The starting design was an antibody Fv set against a largely helical face of an acyl carrier protein from Bacteroidia.

Target, possibly a single domain: MKYIENKFSRIFRYMGIFDHEIYSKASFKKDYEFNDFQFACLVFYIEKYFNVNISPEDYIHLDTVENTIEFVHCKLK

Starting design: VH: EVQLVQSGAEVKKPGESLKISCKGSGYTLTLDYVHWVRQAPGQRLEWMGSIDAEFSNPAYNQKFKDRFVFSLDTSVSTAYLQISSLKAEDTAVYYCARVKLLGLGYWGQGTTVTVSS VL: DIQMTQSPSSVSASVGDRVTITCSASQGISSFLNWYQQKPGKAPKLLIYHASYLQSGVPSRFSGSGSGTDFTLTISSLQPEDFATYYCQYFKLKNNTFGGGTKLEIK

Structure prediction before any mutation:
């Protein structure tokens, strides 16, 4: 869905990940080397821009770009 | 730097209303939320809720869903807390605060509200 | 909703002492926990955010640790200016809860 993908592209730019560095299988921890602070920022940006709440028990699903986009897509339905 | 200046102390009677202002200056943050926190005399800090300054989207602590309204006037960089039908138990210091990184790093000086007959 | 239980409610200590304050969440909150210092008549001051990150300008004698449900604030060598009330906070942009506070008093 282009609406969700466009918002994620903006969030990733805030996180210092430019469009040419984004790919579906990329792991935030392993490929982008996010620490705990950067992951928390990602969660806050997602919650703000999609107007959702993500409980800590769901953070395991936010491991890769594609899984994170899918999680948000399911949350918005 | 970022400063939050709140309106002055209020002395009110039960049943009256008031509106506290919180004027910001400095730069706009990407996580631009205004939080409201109250502290009754001798009591703990109590989170009342927040409002997203970009989208004007409030979120209230369930305890404060009635009689408390958050609003914004972006033309003067000011957030408002409106309290209607004041009760004696609303006597407290009311703070506005804004996000710095992952915490409330910017605080107003507080507005003392006294509600007595 | 998530409840934050802070202990002790007060502590008496001397300058130079090591002081430890604890905070427990009613359910897992990952590391979304902050620590604040408040002196009488003043607004709270953010000390530590996201469990263990020291806010700019806060002395290095302050440290935070923990994840999940149990968190600790430590002052390694107490100074006269550290006598205040300390609050933990579960913090999210749309939902947060303060602990009950710990009053740190001079012995």
């Amino acid at each position: 869905m282009k609406y969700i993908e466009n918002k994620f592209s903006r969030i990733f730019r805030y996180m210092g990940i430019f469009d040419h560095e984004i790919y579906s299988k990329a792991s935030f921890k392993k490929d982008y080397e996010f620490n705990d602070f950067q992951f928390a920022c990602l969660v806050f940006y997602i919650e703000k821009y999609f107007n959702v709440n993500i409980s800590p028990e769901d953070y395991i699903h936010l491991d890769t770009v594609e899984n994170t986009i899918e999680f948000v897509h399911c949350k918005l339905k | 730097e970022v400063q939050l200046v709140q309106s002055g102390a209020e002395v009110k009677k039960p049943g009256e209303s008031l509106k506290i202002s919180c004027k910001g200056s400095g730069y706009t943050l990407t996580l631009d939320y205004v939080h409201w926190v109250r502290q009754a005399p001798g009591q703990r800090l109590e989170w009342m809720g927040s409002i997203d300054a970009e989208f004007s989207n409030p979120a209230y602590n369930q305890k404060f869903k009635d009689r408390f309204v958050f609003s914004l006037d972006t033309s003067v960089s000011t957030a408002y807390l409106q309290i209607s039908s004041l009760k004696a138990e609303d006597t407290a210091v009311y703070y506005c605060a804004r996000v710095k990184l992952l915490g409330l790093g910017y605080w107003g000086q507080g507005t003392t509200v006294t509600v007595s007959s | 909703d998530i409840q934050m239980t802070q202990s002790p409610s007060s502590v008496s200590a001397s300058v130079g002492d090591r002081v430890t304050i604890t905070c427990s969440a009613s359910q897992g909150i990952s590391s979304f926990l902050n620590w604040y210092q408040q002196k009488p008549g003043k607004a709270p001051k953010l000390l530590i955010y996201h469990a263990s990150y020291l806010q700019s300008g806060v002395p290095s004698r302050f440290s935070g640790s923990g994840s999940g449900t149990d968190f600790t604030l430590t002052i390694s060598s107490l100074q006269p200016e550290d006598f205040a009330t300390y609050y933990c906070q579960y913090f999210k942009l749309k939902n947060n809860t303060f602990g009950g506070g710990t009053k740190l008093e001079i012995k």

Structures and outcomes alike were computed, so every statement about binding is a prediction with no measurement behind it. Numbering runs sequentially along each chain; binder residues are marked VH or VL, and unmarked residues are the target's.

Phe44 lay at the centre, surrounded by VH Leu31 and Leu102 and VL Phe32, Phe91, Lys92 and Leu93. CDR-H3 and VL Tyr49 and Tyr53 covered Phe37. VH Asp52 and Glu54 formed salt bridges with Lys48, while VL Lys92 paired with Glu47 and hydrogen-bonded to Tyr59 and the Ile54 backbone. Each variant was compared with the reference, the best design up to that point.

The first variant, VL p.Lys94Arg, altered a CDR-L3 lysine that hydrogen-bonded to Asn51. It was predicted to be neutral, and the reference stood. Arginine kept the positive charge but only grazed Asn51, suggesting that the original bond contributed little.

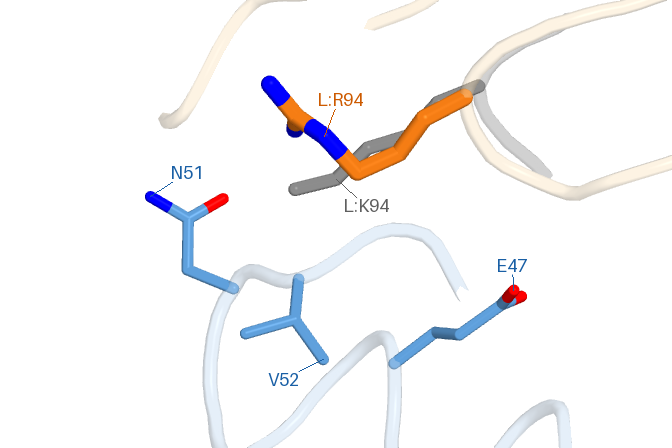
VL p.Lys94Arg near Glu47, Asn51 and Val52, with the old side chain gray, the new one orange and target residues blue. These views use one predicted model apiece and draw its polar contacts as dashes; some don't hold up in repeat predictions, and the text doesn't count them.

VL p.Phe91Val replaced a CDR-L3 ring that rested against Phe44. The variant was a far poorer predicted binder and could not be placed reliably on the target. Valine is hydrophobic too, but probably too small to replace an aromatic surface.

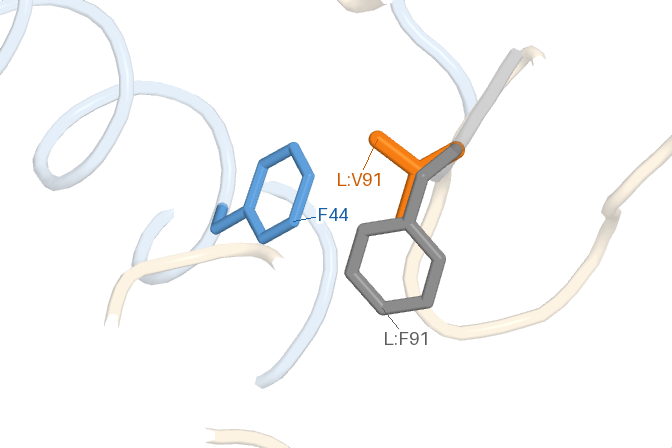
VL p.Phe91Val beside target Phe44.

In the same loop, VL p.Leu93Gln changed another residue touching Phe44. This was predicted to be strongly deleterious, and the binding position became uncertain. A polar amide presumably matched the ring less well than leucine's nonpolar tip.

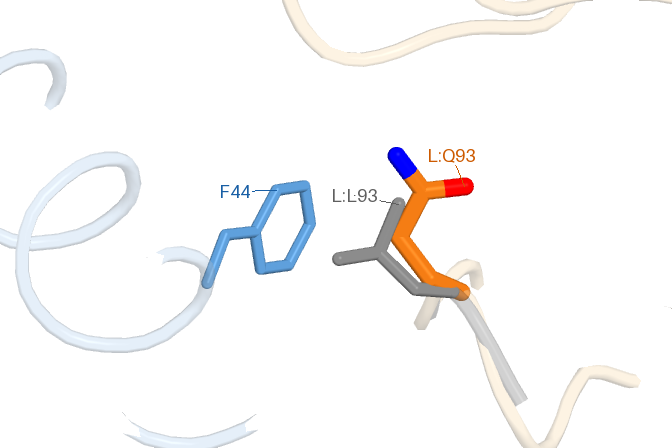
VL p.Leu93Gln with target Phe44.

VH p.Leu101Ile swapped the CDR-H3 leucine lying against Phe37 for its isomer. The result was a much poorer predicted binder with no dependable docked structure. Since size and hydrophobicity were preserved, branching next to the backbone may have disturbed the loop.

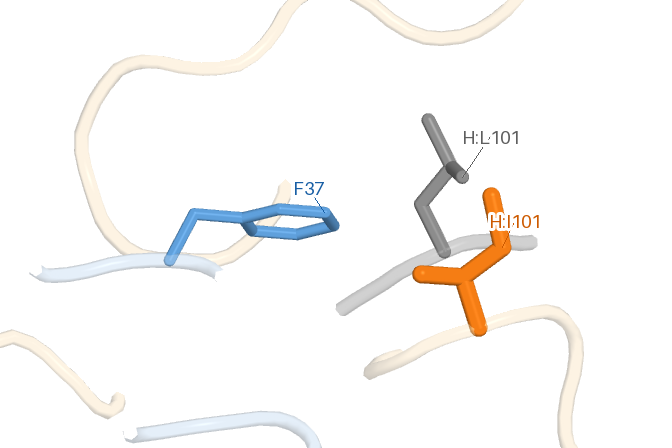
VH p.Leu101Ile next to target Phe37.

VH p.Asn57Arg lengthened a CDR-H2 residue that had only brushed Asn51. It was predicted to be beneficial and became the reference. The arginine lay against Asn51 and hydrogen-bonded to it and to the Lys48 backbone. New hydrogen bonds also joined VH Glu54 to target Tyr49, and VL Lys94 to the Val52 backbone. A long hydrogen-bond donor seemed well suited to this polar edge, where the helix gave way to a loop.

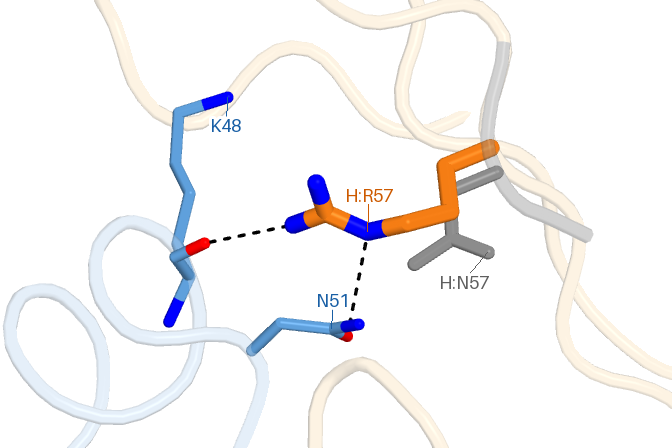
VH p.Asn57Arg with target Lys48 and Asn51.

On that background, VH p.Leu101Pro revisited the leucine on Phe37. This variant was a better predicted binder and took over as the reference, retaining VH Arg57. Proline still met Phe37, although VH Leu102 lost contact with Ala40. The contacts did not explain the gain; proline may have held CDR-H3 in a favorable shape.

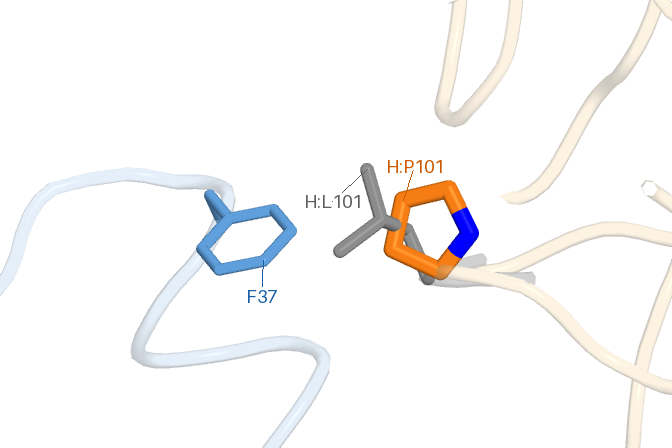
VH p.Leu101Pro alongside target Phe37.

VH p.Arg57Val removed the arginine that engaged Asn51 and the Lys48 backbone. The change was predicted to be highly deleterious. Valine made only glancing contact with Asn51, and its side chain cannot hydrogen-bond. Together with the original asparagine, it suggested that this position needed both reach and polarity.

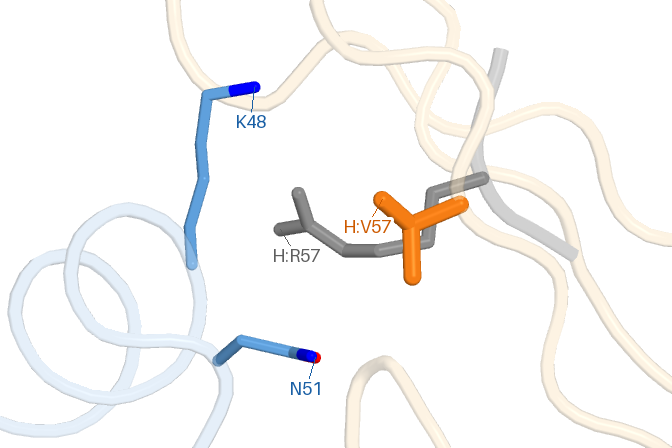
VH p.Arg57Val near target Lys48 and Asn51.

VL p.Phe32Trp enlarged a CDR-L1 ring that by now touched Ala40, Val43, Phe44 and Tyr59. A far poorer predicted binder resulted. Tryptophan kept Ala40 and Val43 and hydrogen-bonded to Tyr59, but left Phe44. VH Leu31 came away from Phe44 and Tyr45, and VL Ser30 moved from Tyr59 to Pro56. The larger ring probably shifted the whole Fv, at a cost that new contacts elsewhere did not repay.

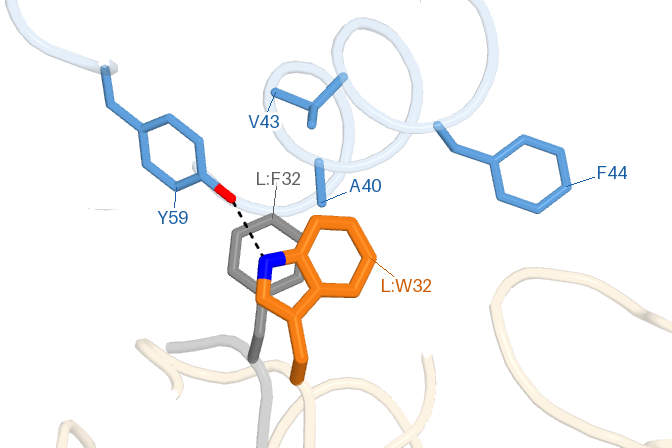
VL p.Phe32Trp among target Ala40, Val43, Phe44 and Tyr59.

VL p.Ile29Asn put a polar side chain at a CDR-L1 position that scarcely reached Pro56. It was predicted to be strongly deleterious. Asparagine was just as marginal a contact, but VL Lys92 lost its hydrogen bond to Tyr59. The isoleucine may have served as an internal support for the binding loops.

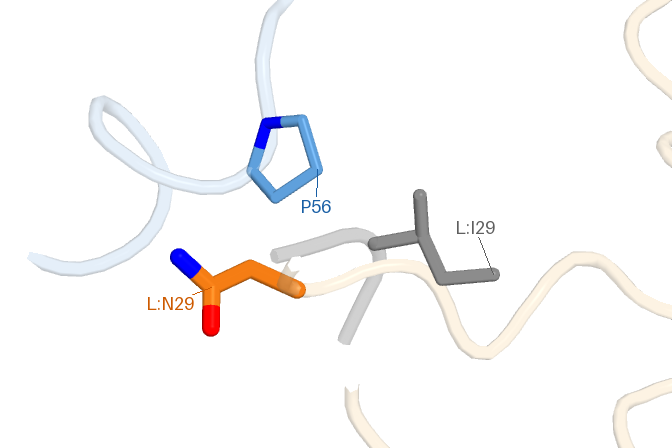
VL p.Ile29Asn near target Pro56.

Next door, VL p.Ser30Met replaced a small residue in contact with Tyr59. This was a poorer predicted binder than the reference. Methionine also lay against Tyr59 and gained no new partner, so the contacts offered no clear reason for the decline.

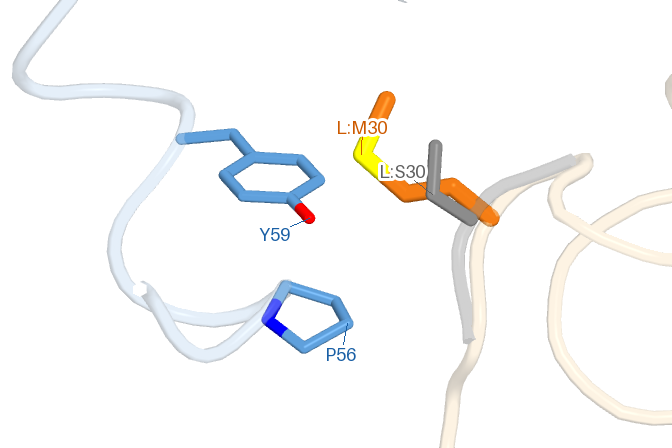
VL p.Ser30Met with target Pro56 and Tyr59.

VH p.Leu102Pro changed the CDR-H3 leucine spanning Phe37 and Phe44. The prediction was strongly deleterious. The new proline touched both rings and VH Glu54 settled against target Tyr49, but Phe37 lost its contact with VH Pro101 and a backbone hydrogen bond with VL Tyr53. Consecutive prolines likely bent the loop away from its fit around Phe37.

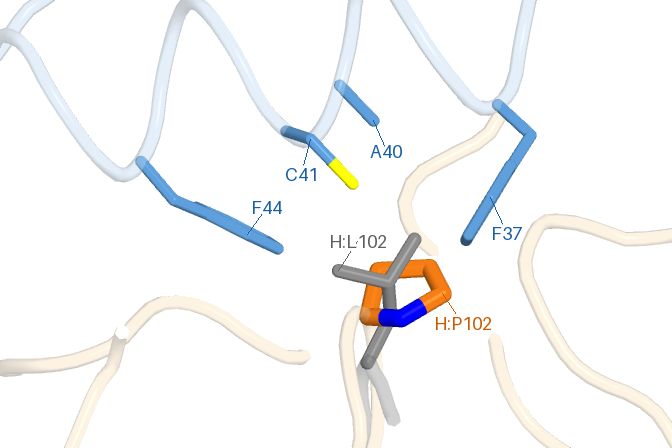
VH p.Leu102Pro with target Phe37, Ala40, Cys41 and Phe44.

VL p.Phe91Lys exchanged the ring against Phe44 for a long, charged side chain. The variant was a much poorer predicted binder, and no trustworthy complex emerged. Neither valine's hydrophobicity nor lysine's length had sufficed, which pointed to a need for the ring itself.

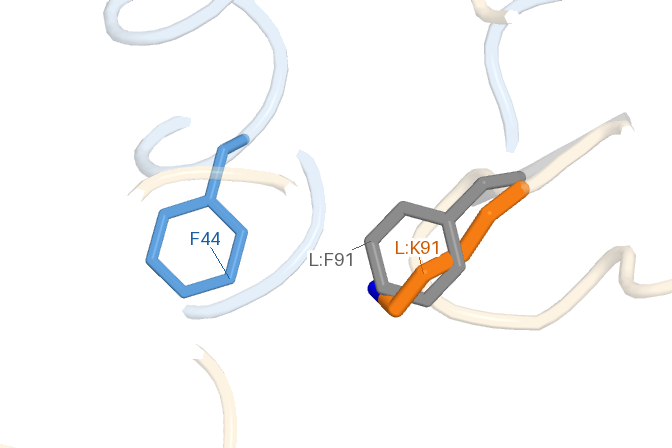
VL p.Phe91Lys next to target Phe44.

VH p.Glu54Asn took the charge from a CDR-H2 residue that formed a salt bridge with Lys48 and a hydrogen bond with target Tyr49. It was predicted to be deleterious. The shorter amide hydrogen-bonded to Lys48 but no longer to the tyrosine, so both charge and length probably mattered.

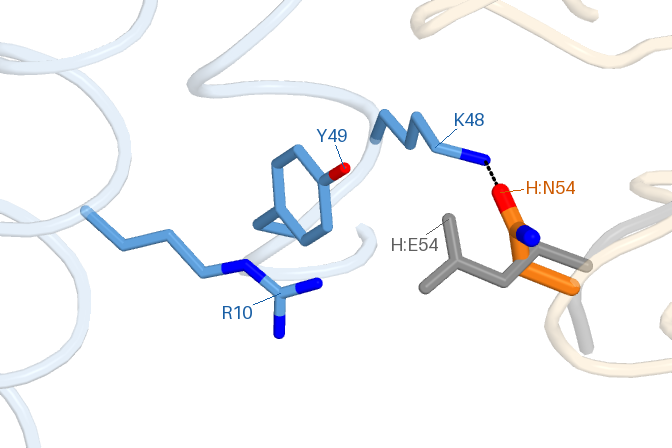
VH p.Glu54Asn with target Arg10, Lys48 and Tyr49.

VH p.Leu31Phe placed a ring where a CDR-H1 leucine met Phe44 and Tyr45. This gave a better predicted binder, which became the reference and kept VH Arg57 and Pro101. The partners were unchanged, but a broad aromatic face plausibly covered those target rings more fully.

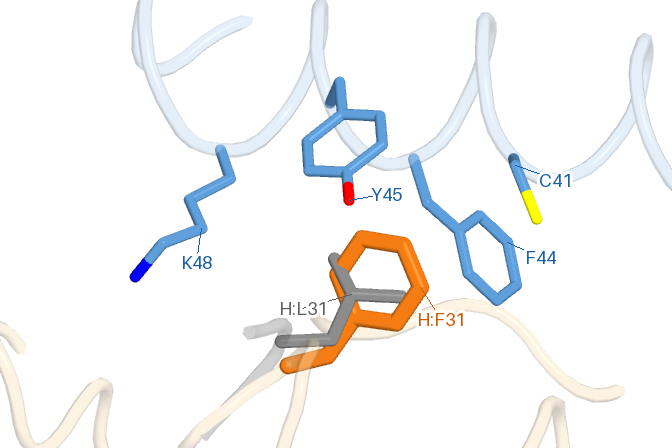
VH p.Leu31Phe with target Cys41, Phe44, Tyr45 and Lys48.

VH p.Leu102Trp added bulk to the residue bridging Phe37 and Phe44. It was predicted to be highly deleterious. Tryptophan kept both contacts and also reached Ala40 and Cys41. However, VH Pro101 lost Phe37, VL Phe32 lost Val43, and VL His50 slid from Ala40 to Phe37. As with proline here, the neighbours appeared to be displaced, outweighing what the new side chain touched.

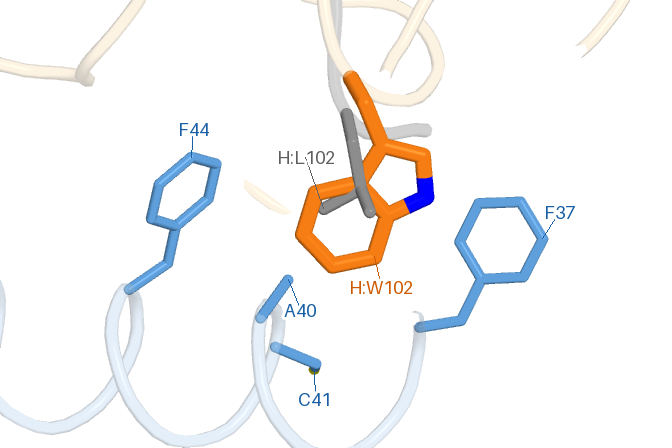
VH p.Leu102Trp among target Phe37, Ala40, Cys41 and Phe44.

VH p.Ser56Gly trimmed a CDR-H2 residue with no persistent target contact. The change was predicted to be neutral and was not carried forward. Glycine likewise stayed clear of the target, and the loop seemed to tolerate the extra flexibility.

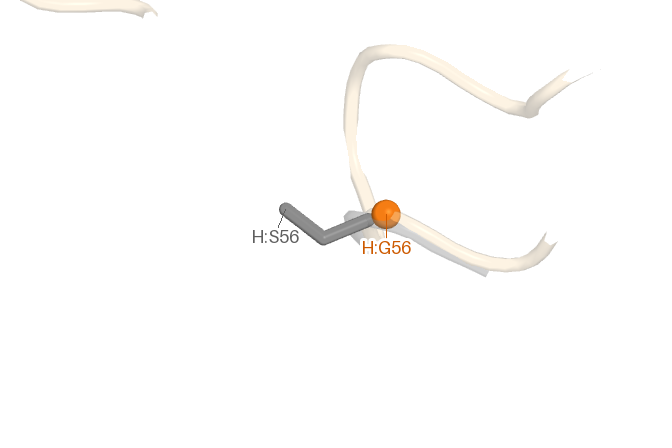
VH p.Ser56Gly, with no target residue near enough to be drawn.

VL p.Leu93Val shortened the CDR-L3 leucine resting on Phe44. This was a far poorer predicted binder. Valine made no lasting contact with the target, although VH Glu54 gained a salt bridge with Arg10. Taken with glutamine, the result implied that the position needed leucine's length as well as its nonpolar character.

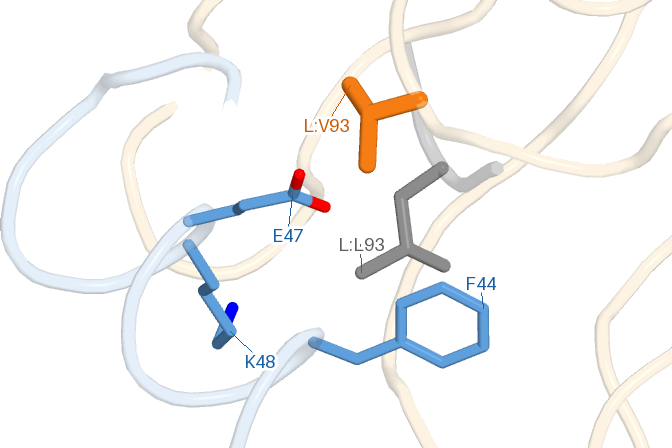
VL p.Leu93Val near target Phe44, Glu47 and Lys48.

The best design overall combined VH p.Leu31Phe, p.Asn57Arg and p.Leu101Pro with an unchanged VL. It was a far better predicted binder than the starting design, and its confidently modelled interface also brought VH Thr30 against Tyr45.

Final design: VH: EVQLVQSGAEVKKPGESLKISCKGSGYTLTFDYVHWVRQAPGQRLEWMGSIDAEFSRPAYNQKFKDRFVFSLDTSVSTAYLQISSLKAEDTAVYYCARVKPLGLGYWGQGTTVTVSS VL: DIQMTQSPSSVSASVGDRVTITCSASQGISSFLNWYQQKPGKAPKLLIYHASYLQSGVPSRFSGSGSGTDFTLTISSLQPEDFATYYCQYFKLKNNTFGGGTKLEIK

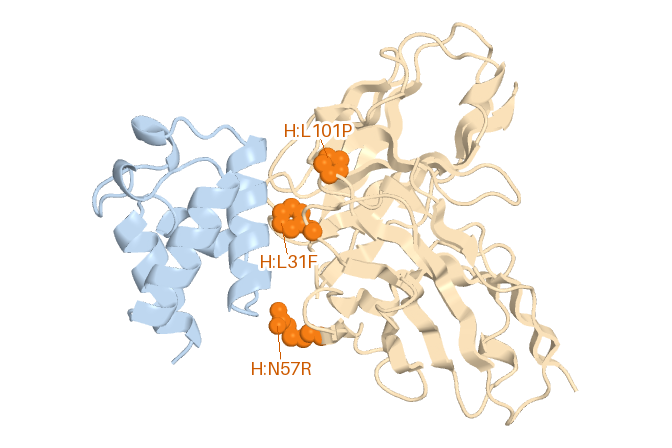
The whole final complex, with the target pale blue, the binder pale orange and side chains differing from the start as orange spheres.

For this target, the predictions favored a closely fitted hydrophobic collar around Phe44: phenylalanine at VH 31, VL 32 and VL 91, and leucine at VH 102 and VL 93. On Phe37 they favored proline at VH 101, alongside VL Tyr49 and Tyr53, which were never varied. The polar edge was best served by glutamate at VH 54, joining VH Asp52 on Lys48, and by arginine at VH 57 reaching Asn51 and the Lys48 backbone. VL Lys92 tied together Glu47, Ile54 and Tyr59 in the final model, though it too went untested.

The predictions argued against shrinking or adding polarity to VL 91 and 93, tryptophan at VL 32 or VH 102, isoleucine at VH 101 and proline at VH 102. They also favored keeping VL Ile29 and Ser30, despite their modest contacts. Only VL p.Lys94Arg and VH p.Ser56Gly were predicted to make little difference. Added bulk was favored where it preserved the surrounding contacts and met a matching partner, and disfavored where it pushed neighbours off Phe37 or Phe44.